Reshaping a minibinder for ribosomal protein uL22c

The starting design is an 83-residue minibinder that lays its first strand alongside a strand of its target, large ribosomal subunit protein uL22c. All structures and outcomes here come from computer predictions, not measurements.

Target: MINTKPPEIYALGQHISMSADKARRIIDRIRGRSYEETLLILELMPYRAAYPIFKLVYSAASNASYTLASNEANLVIIKAEVNEGPAIKKLKPRARGRCYPIKRPTCHITIVLKDISFYDSDSESVELNLLKKAR

Starting design: EEEDFDVVVFVLKNGGKPTEINIRYDSDNAPEAVREVLEFIIKTFGLTEDELAEVKFNLSSDSEDPKDLTFEEALEKLEEEEQ

Folding the sequences together gives this model.
Amino acid sequence: MINTKPPEIYALGQHISMSADKARRIIDRIRGRSYEETLLILELMPYRAAYPIFKLVYSAASNASYTLASNEANLVIIKAEVNEGPAIKKLKPRARGRCYPIKRPTCHITIVLKDISFYDSDSESVELNLLKKAR
Amino acid sequence: EEEDFDVVVFVLKNGGKPTEINIRYDSDNAPEAVREVLEFIIKTFGLTEDELAEVKFNLSSDSEDPKDLTFEEALEKLEEEEQ
């Protein structure tokens, strides 16, 4: 049986200059929301940490439009995850002999978009529509 | 500073498998950051060597838009930029 799953766009941003905890606060607010609603939420947030996430989501939607010819009004964030990254840019030998006297946290953010127009009358389309309405 | 990310990767997953991977990276970053993301993607999606061979790669740094690379070609490009 052929798998008919709709296409997904995974957008991964690496080494974002913020702690995973701060990023998660923002990410938890956008999971399950439409792309357009997500941009509004991020633009209105008082946190500096919202800007890198805004850029990532915006870039992901642009990629979806390019690769899938998707209308941004049909994009929904179905997954959003944050993983902890290294505490500083790197341990590259440039700083040989130095310890980590002061570390700034980084994280990696994963955003997954789906275009709900690829859903027919499948149960997945119904679930995505329910998530969009469950605001 | 010009971007908040060392590497940004877009993975198109079609039919339950990645079919296209678009990587944007800062040309000042070593290929190590890109390799870390590729390793993470391979592990996350459980890709075999055969599946990787069928994925279309598009690498771009800053303002360049390379297209239609295989995985091995993408790695070679990253090594060239390291020098």

Binder residues D6, V7, V9, V11 and K13 form backbone hydrogen bonds along the target strand, from Q14 to E8. Beside this pairing, the binder's F5 nestles against target G13, I16, P52 and L56, while its F10 and L12 reach toward a target helix. Below, residues belong to the binder unless marked as the target's.

1. Q: Is predicted binding stronger or weaker with F10I? A: Stronger. On the paired strand, isoleucine keeps phenylalanine's contacts with target A11, A60 and N63 but gives up target S59. Nearby, L12 gains target N63 and T67, so the smaller hydrophobic side chain may let the strand settle against the helix. This variant becomes the working design.

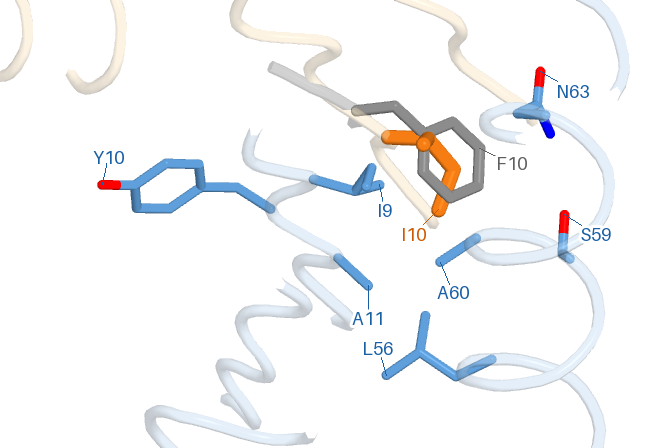
F10I with target residues including A11, A60 and N63; the old side chain is gray, the new one orange and the target's residues blue. Here and below, any dashes link polar atoms that lie close in one sampled model; some don't hold up in repeat predictions, and the text doesn't count them.

2. Q: Are E3K and L12Q harmful or helpful together? A: Harmful, the prediction suggests. Reversing the charge at loop position 3 removes a salt bridge to target K22. Polar glutamine at strand position 12 keeps target I9 and T67 but loses N63 and L68, and F5 loses some packing too. Either swap could be responsible, and neither is kept.

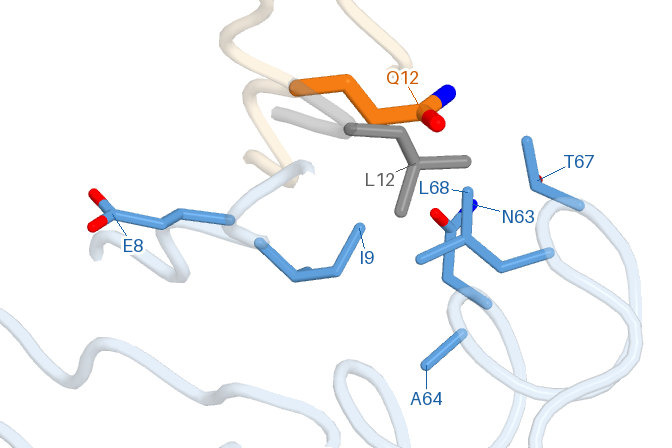
L12Q with target I9, N63, T67 and L68.

3. Q: Do E1S and V8N impair binding? A: Yes, predicted binding falls sharply. E1, at the chain's tip, only grazed target R48. V8 rested on target L56, which asparagine hardly reaches, and F5 loses target P52, L56 and I109. A polar amide probably suits this greasy patch poorly. The working design stands.

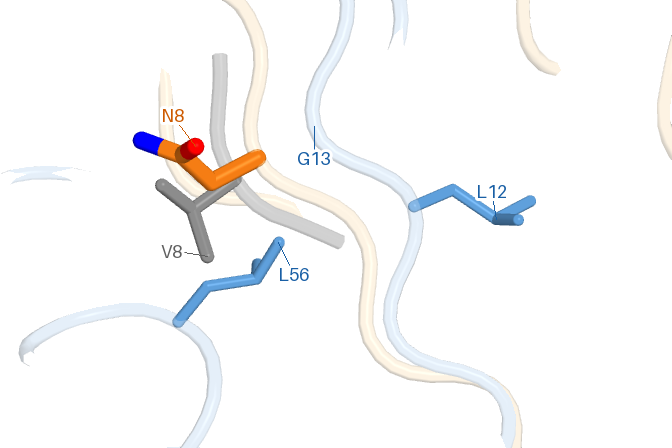
V8N with target L12, G13 and L56.

4. Q: True or false: V7I, K13I, N14L and F40R together strengthen binding. A: True, modelled binding improves. Along the strand, I7 adds packing against target Q14, I13 keeps target E8 but lets go of Y10, and L14 reaches target P7 as well as L68. R40, on the first helix, brushes the target, and E3 gains a salt bridge to target R48. Extra hydrophobic contact may help, though no swap can be singled out. All four carry forward.

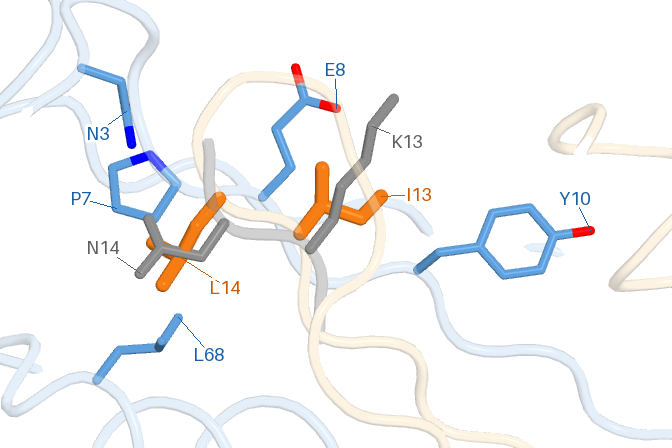
K13I and N14L with target P7, E8, Y10 and L68.

5. Q: Which word fits the V8L variant's binding, stronger or weaker? A: Weaker, as computed. Leucine only skims target L12, L56 and S59, while F5 loses target Q14, P52 and I109. The longer side chain may unsettle F5 without gaining a grip of its own. Valine stays.

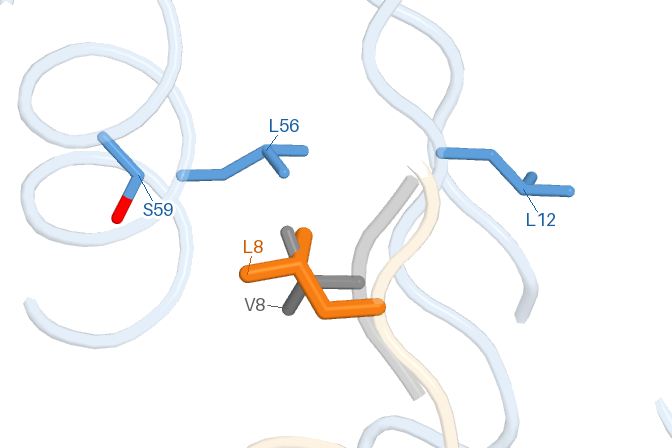
V8L with target L12, L56 and S59.

6. Q: Do E1S and L12Y harm or help? A: They are predicted to help. Position 1 makes no lasting contact either way. Tyrosine retains target I9 and T67, adds L68 and hydrogen-bonds to the backbone of target A60. Elsewhere, E20 gains target T67, while I10 and N22 lose target N63. A ring that packs and offers a hydroxyl is the likelier explanation. Both swaps join the working design.

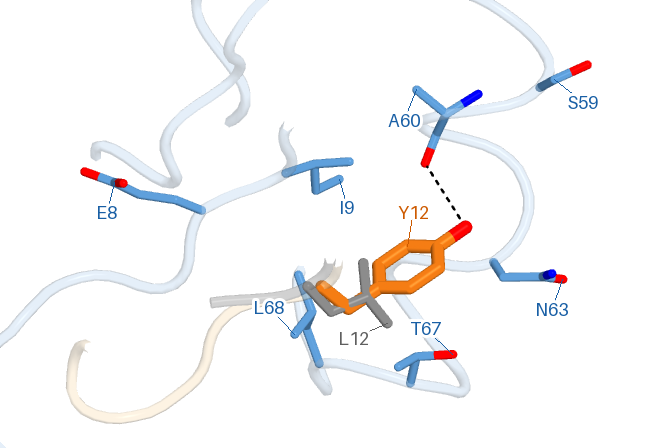
L12Y with target I9, A60, T67 and L68.

7. Q: Do I7P and R24I impair binding? A: Yes, severely in the prediction, which cannot place the binder reliably. I7 had paired with the backbone of target Q14, whereas R24, on the second strand, only grazed target S59. Proline lacks a backbone NH and plausibly disrupts the pairing, though R24I may contribute. Both are dropped.

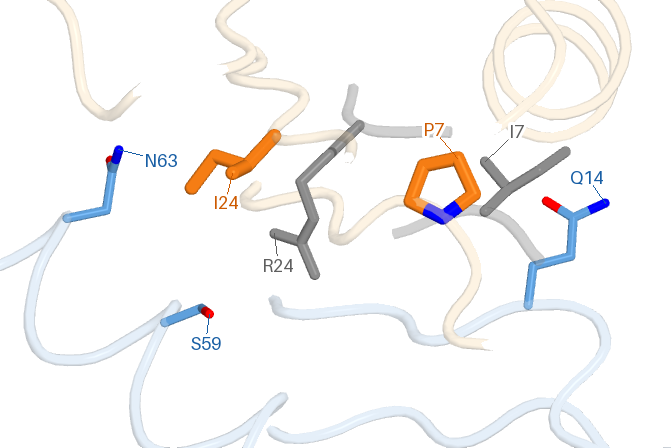
I7P and R24I with target Q14, S59 and N63.

8. Q: True or false: E2D, I7R, L14I and V37I strengthen binding. A: False; computed binding is far weaker. I7 had packed against target Q14, and L14 against target P7 and L68, while E2 and V37 made only glancing contact. No dependable arrangement emerges for the variant, so the cause stays unresolved and the working design is unchanged.

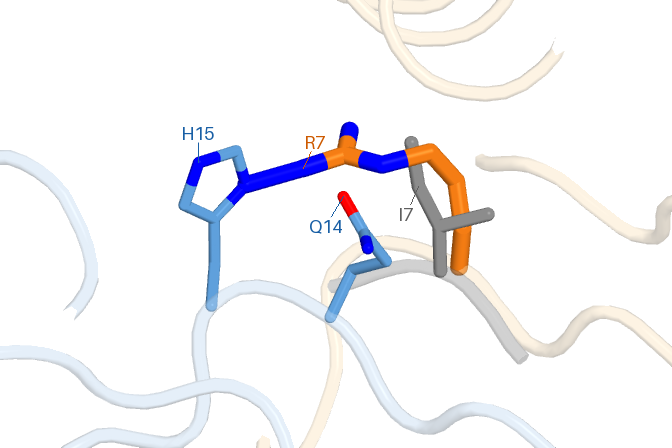
I7R with target Q14 and H15.

9. Q: Stronger or weaker with F5G, V11I, I13V and E20R? A: Much weaker, by prediction. Glycine removes the ring that lay among target G13, Q14, I16, P52, L56 and I109. Next door, D4 loses its salt bridge to target K55 and D6 its backbone bond to target Q14. Position 20 also loses target T67. I11 and V13 both gain packing on target Y10, apparently too little to offset the loosened loop. None is kept.

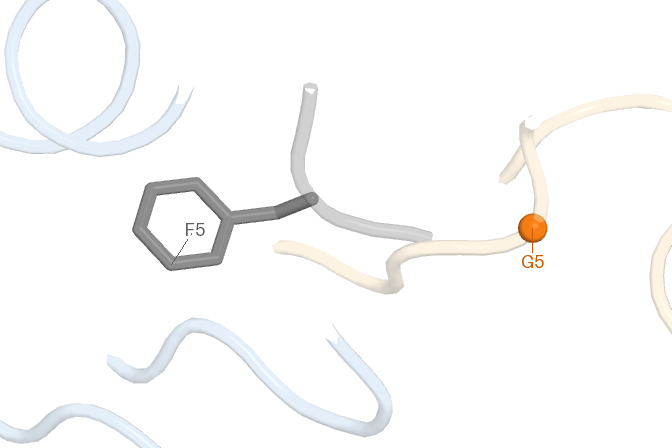
F5G, with the old binder laid onto the new pose and no target residue close enough to draw.

10. Q: Is the combination F5Y, I10Y, V11M and I13S harmful or helpful? A: Very harmful, it appears, with no trustworthy complex predicted. All four positions were touching the target. A hydroxyl may fit badly in F5's largely nonpolar site, or tyrosine may crowd target S59 and A60 where I10 sat, but there are no new contacts to check. The variant is set aside.

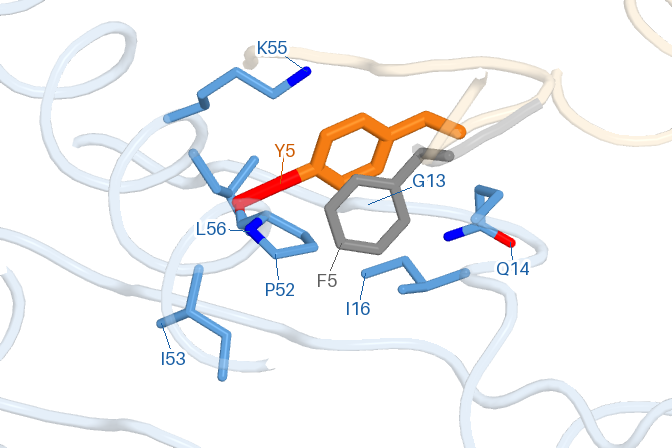
F5Y with target G13, I16, P52 and L56.

11. Q: Do K67E and E81L impair binding? A: No, they improve predicted binding. Neither loop position 67 nor position 81, in the third helix, touches the target consistently before or after, so contacts do not explain the gain. Both enter the working design.

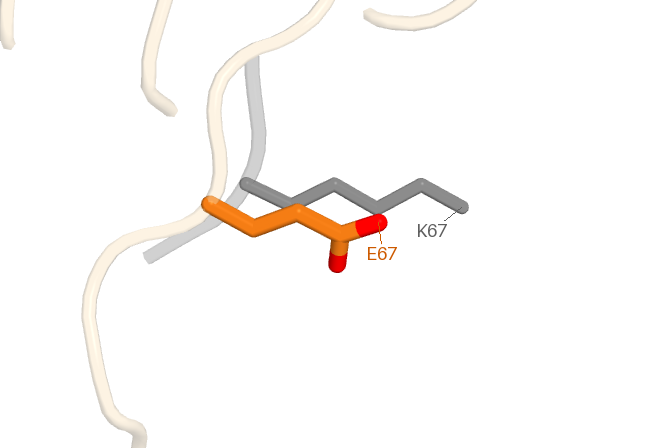
K67E, with no target residue close enough to draw.

12. Q: True or false: T19I with I41V strengthens binding. A: False; modelled binding is essentially unchanged. I19, on the second strand, just reaches target T67 and L68, while shortening helix residue 41 removes a faint touch on target Y10. I13 replaces V11 in packing against that tyrosine. These look like minor trades, and neither swap is kept.

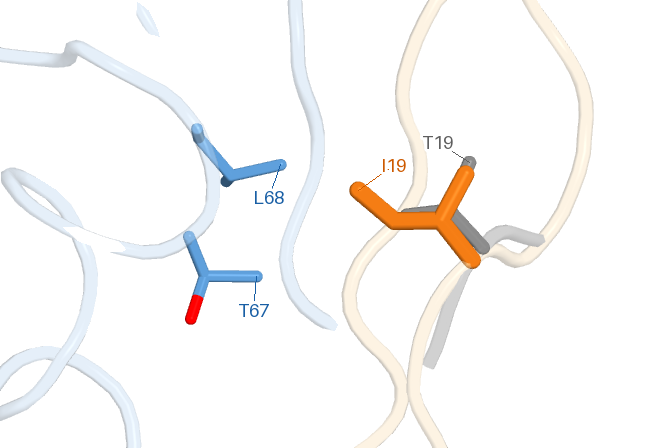
T19I with target T67 and L68.

13. Q: Does R24E make binding stronger or weaker? A: Far weaker, as predicted. Neither side chain holds a contact with the target from this second-strand position. Y12 loses its hydrogen bond to target A60, while I13 gains target Y10. The charge reversal may act indirectly, but the contacts hardly account for so large a drop. Arginine stays.

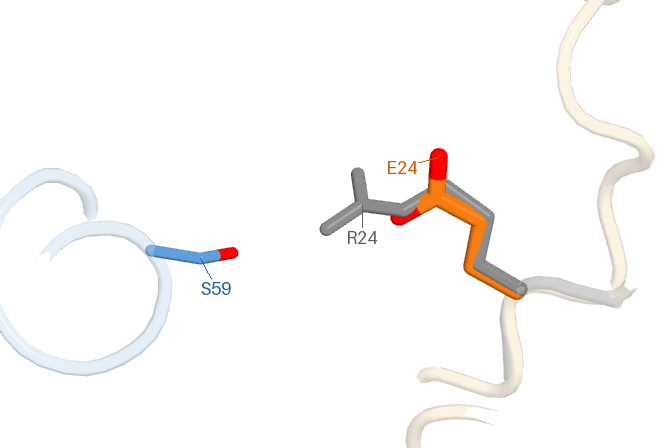
R24E with target S59.

14. Q: Are T19I and N22K harmful or helpful? A: Neither, going by the prediction. Both second-strand positions go from no stable contact to a light touch, I19 on target T67 and L68, and K22 on target N63. That seems too little to matter, and the working design stands.

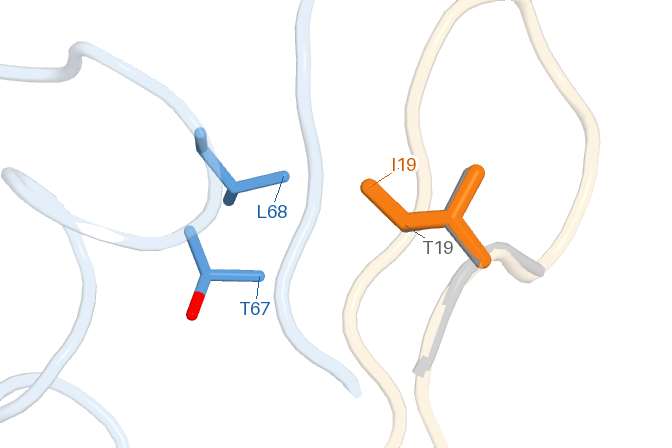
T19I with target T67 and L68.

15. Q: Do V8P and G16A impair binding? A: Yes, computed binding is greatly impaired. The binder shifts, with position 8 moving from target L56 to H15 and loop residue A16 meeting target Y10. The first helix gains contacts, but D4 loses its salt bridge and F5 loses target G13 and Q14. Proline probably distorts the paired strand, although its effect is not isolated. Both swaps are dropped.

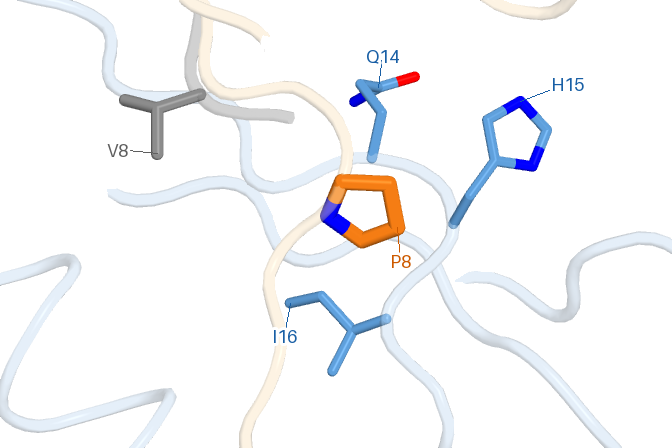
V8P with target Q14, H15 and I16, the old binder laid onto the new pose.

16. Q: True or false: G15D strengthens binding. A: False; predicted binding stays about equal. In the loop after the first strand, aspartate turns a glancing contact with target K5 into a hydrogen bond to its backbone. A bond between loops may barely repay the cost of displacing water. Glycine stays.

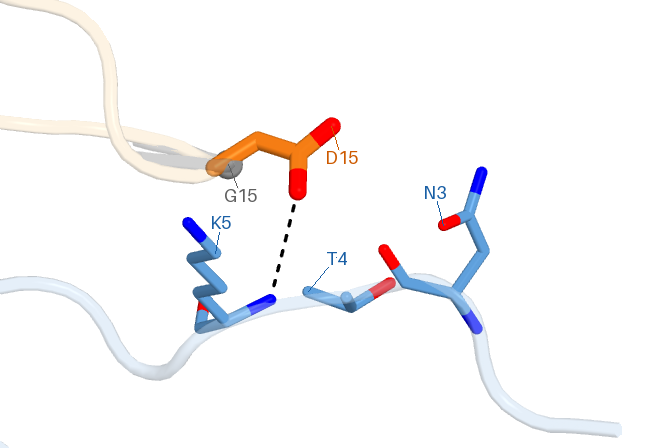
G15D with target N3, T4 and K5.

The best design overall is variant 11, predicted to bind far better than the start and with a confidently modelled interface. It carries E1S, V7I, F10I, L12Y, K13I, N14L, F40R, K67E and E81L.

Final design: SEEDFDIVVIVYILGGKPTEINIRYDSDNAPEAVREVLERIIKTFGLTEDELAEVKFNLSSDSEDPEDLTFEEALEKLEELEQ

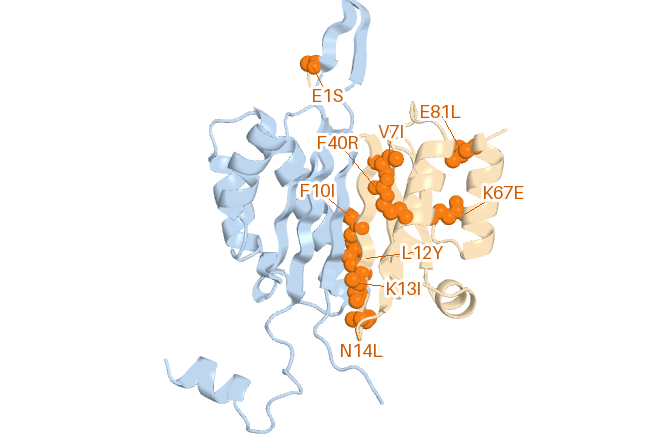
The final complex, with the target pale blue, the binder pale orange and side chains that differ from the start as orange spheres.

So what does this target want? The predictions favor a binder strand, residues 6 to 13, whose backbone pairs with target Q14 through E8. At one end, they favor phenylalanine at position 5 against target I16, P52, L56 and I109, with acidic D4 beside target K55. In the middle, they favor compact hydrophobic side chains: valine over leucine at 8, and isoleucine over phenylalanine at 10. At the other end, tyrosine at 12 offers both packing and a hydrogen bond, and leucine at 14 covers target P7 and L68, though both arrived alongside other swaps.

The predictions disfavor variants that put proline in the paired strand, replace F5, or bring polar amides to positions 8 or 12. They also disfavor glutamate in place of R24, even though that position lacks a lasting contact with the target.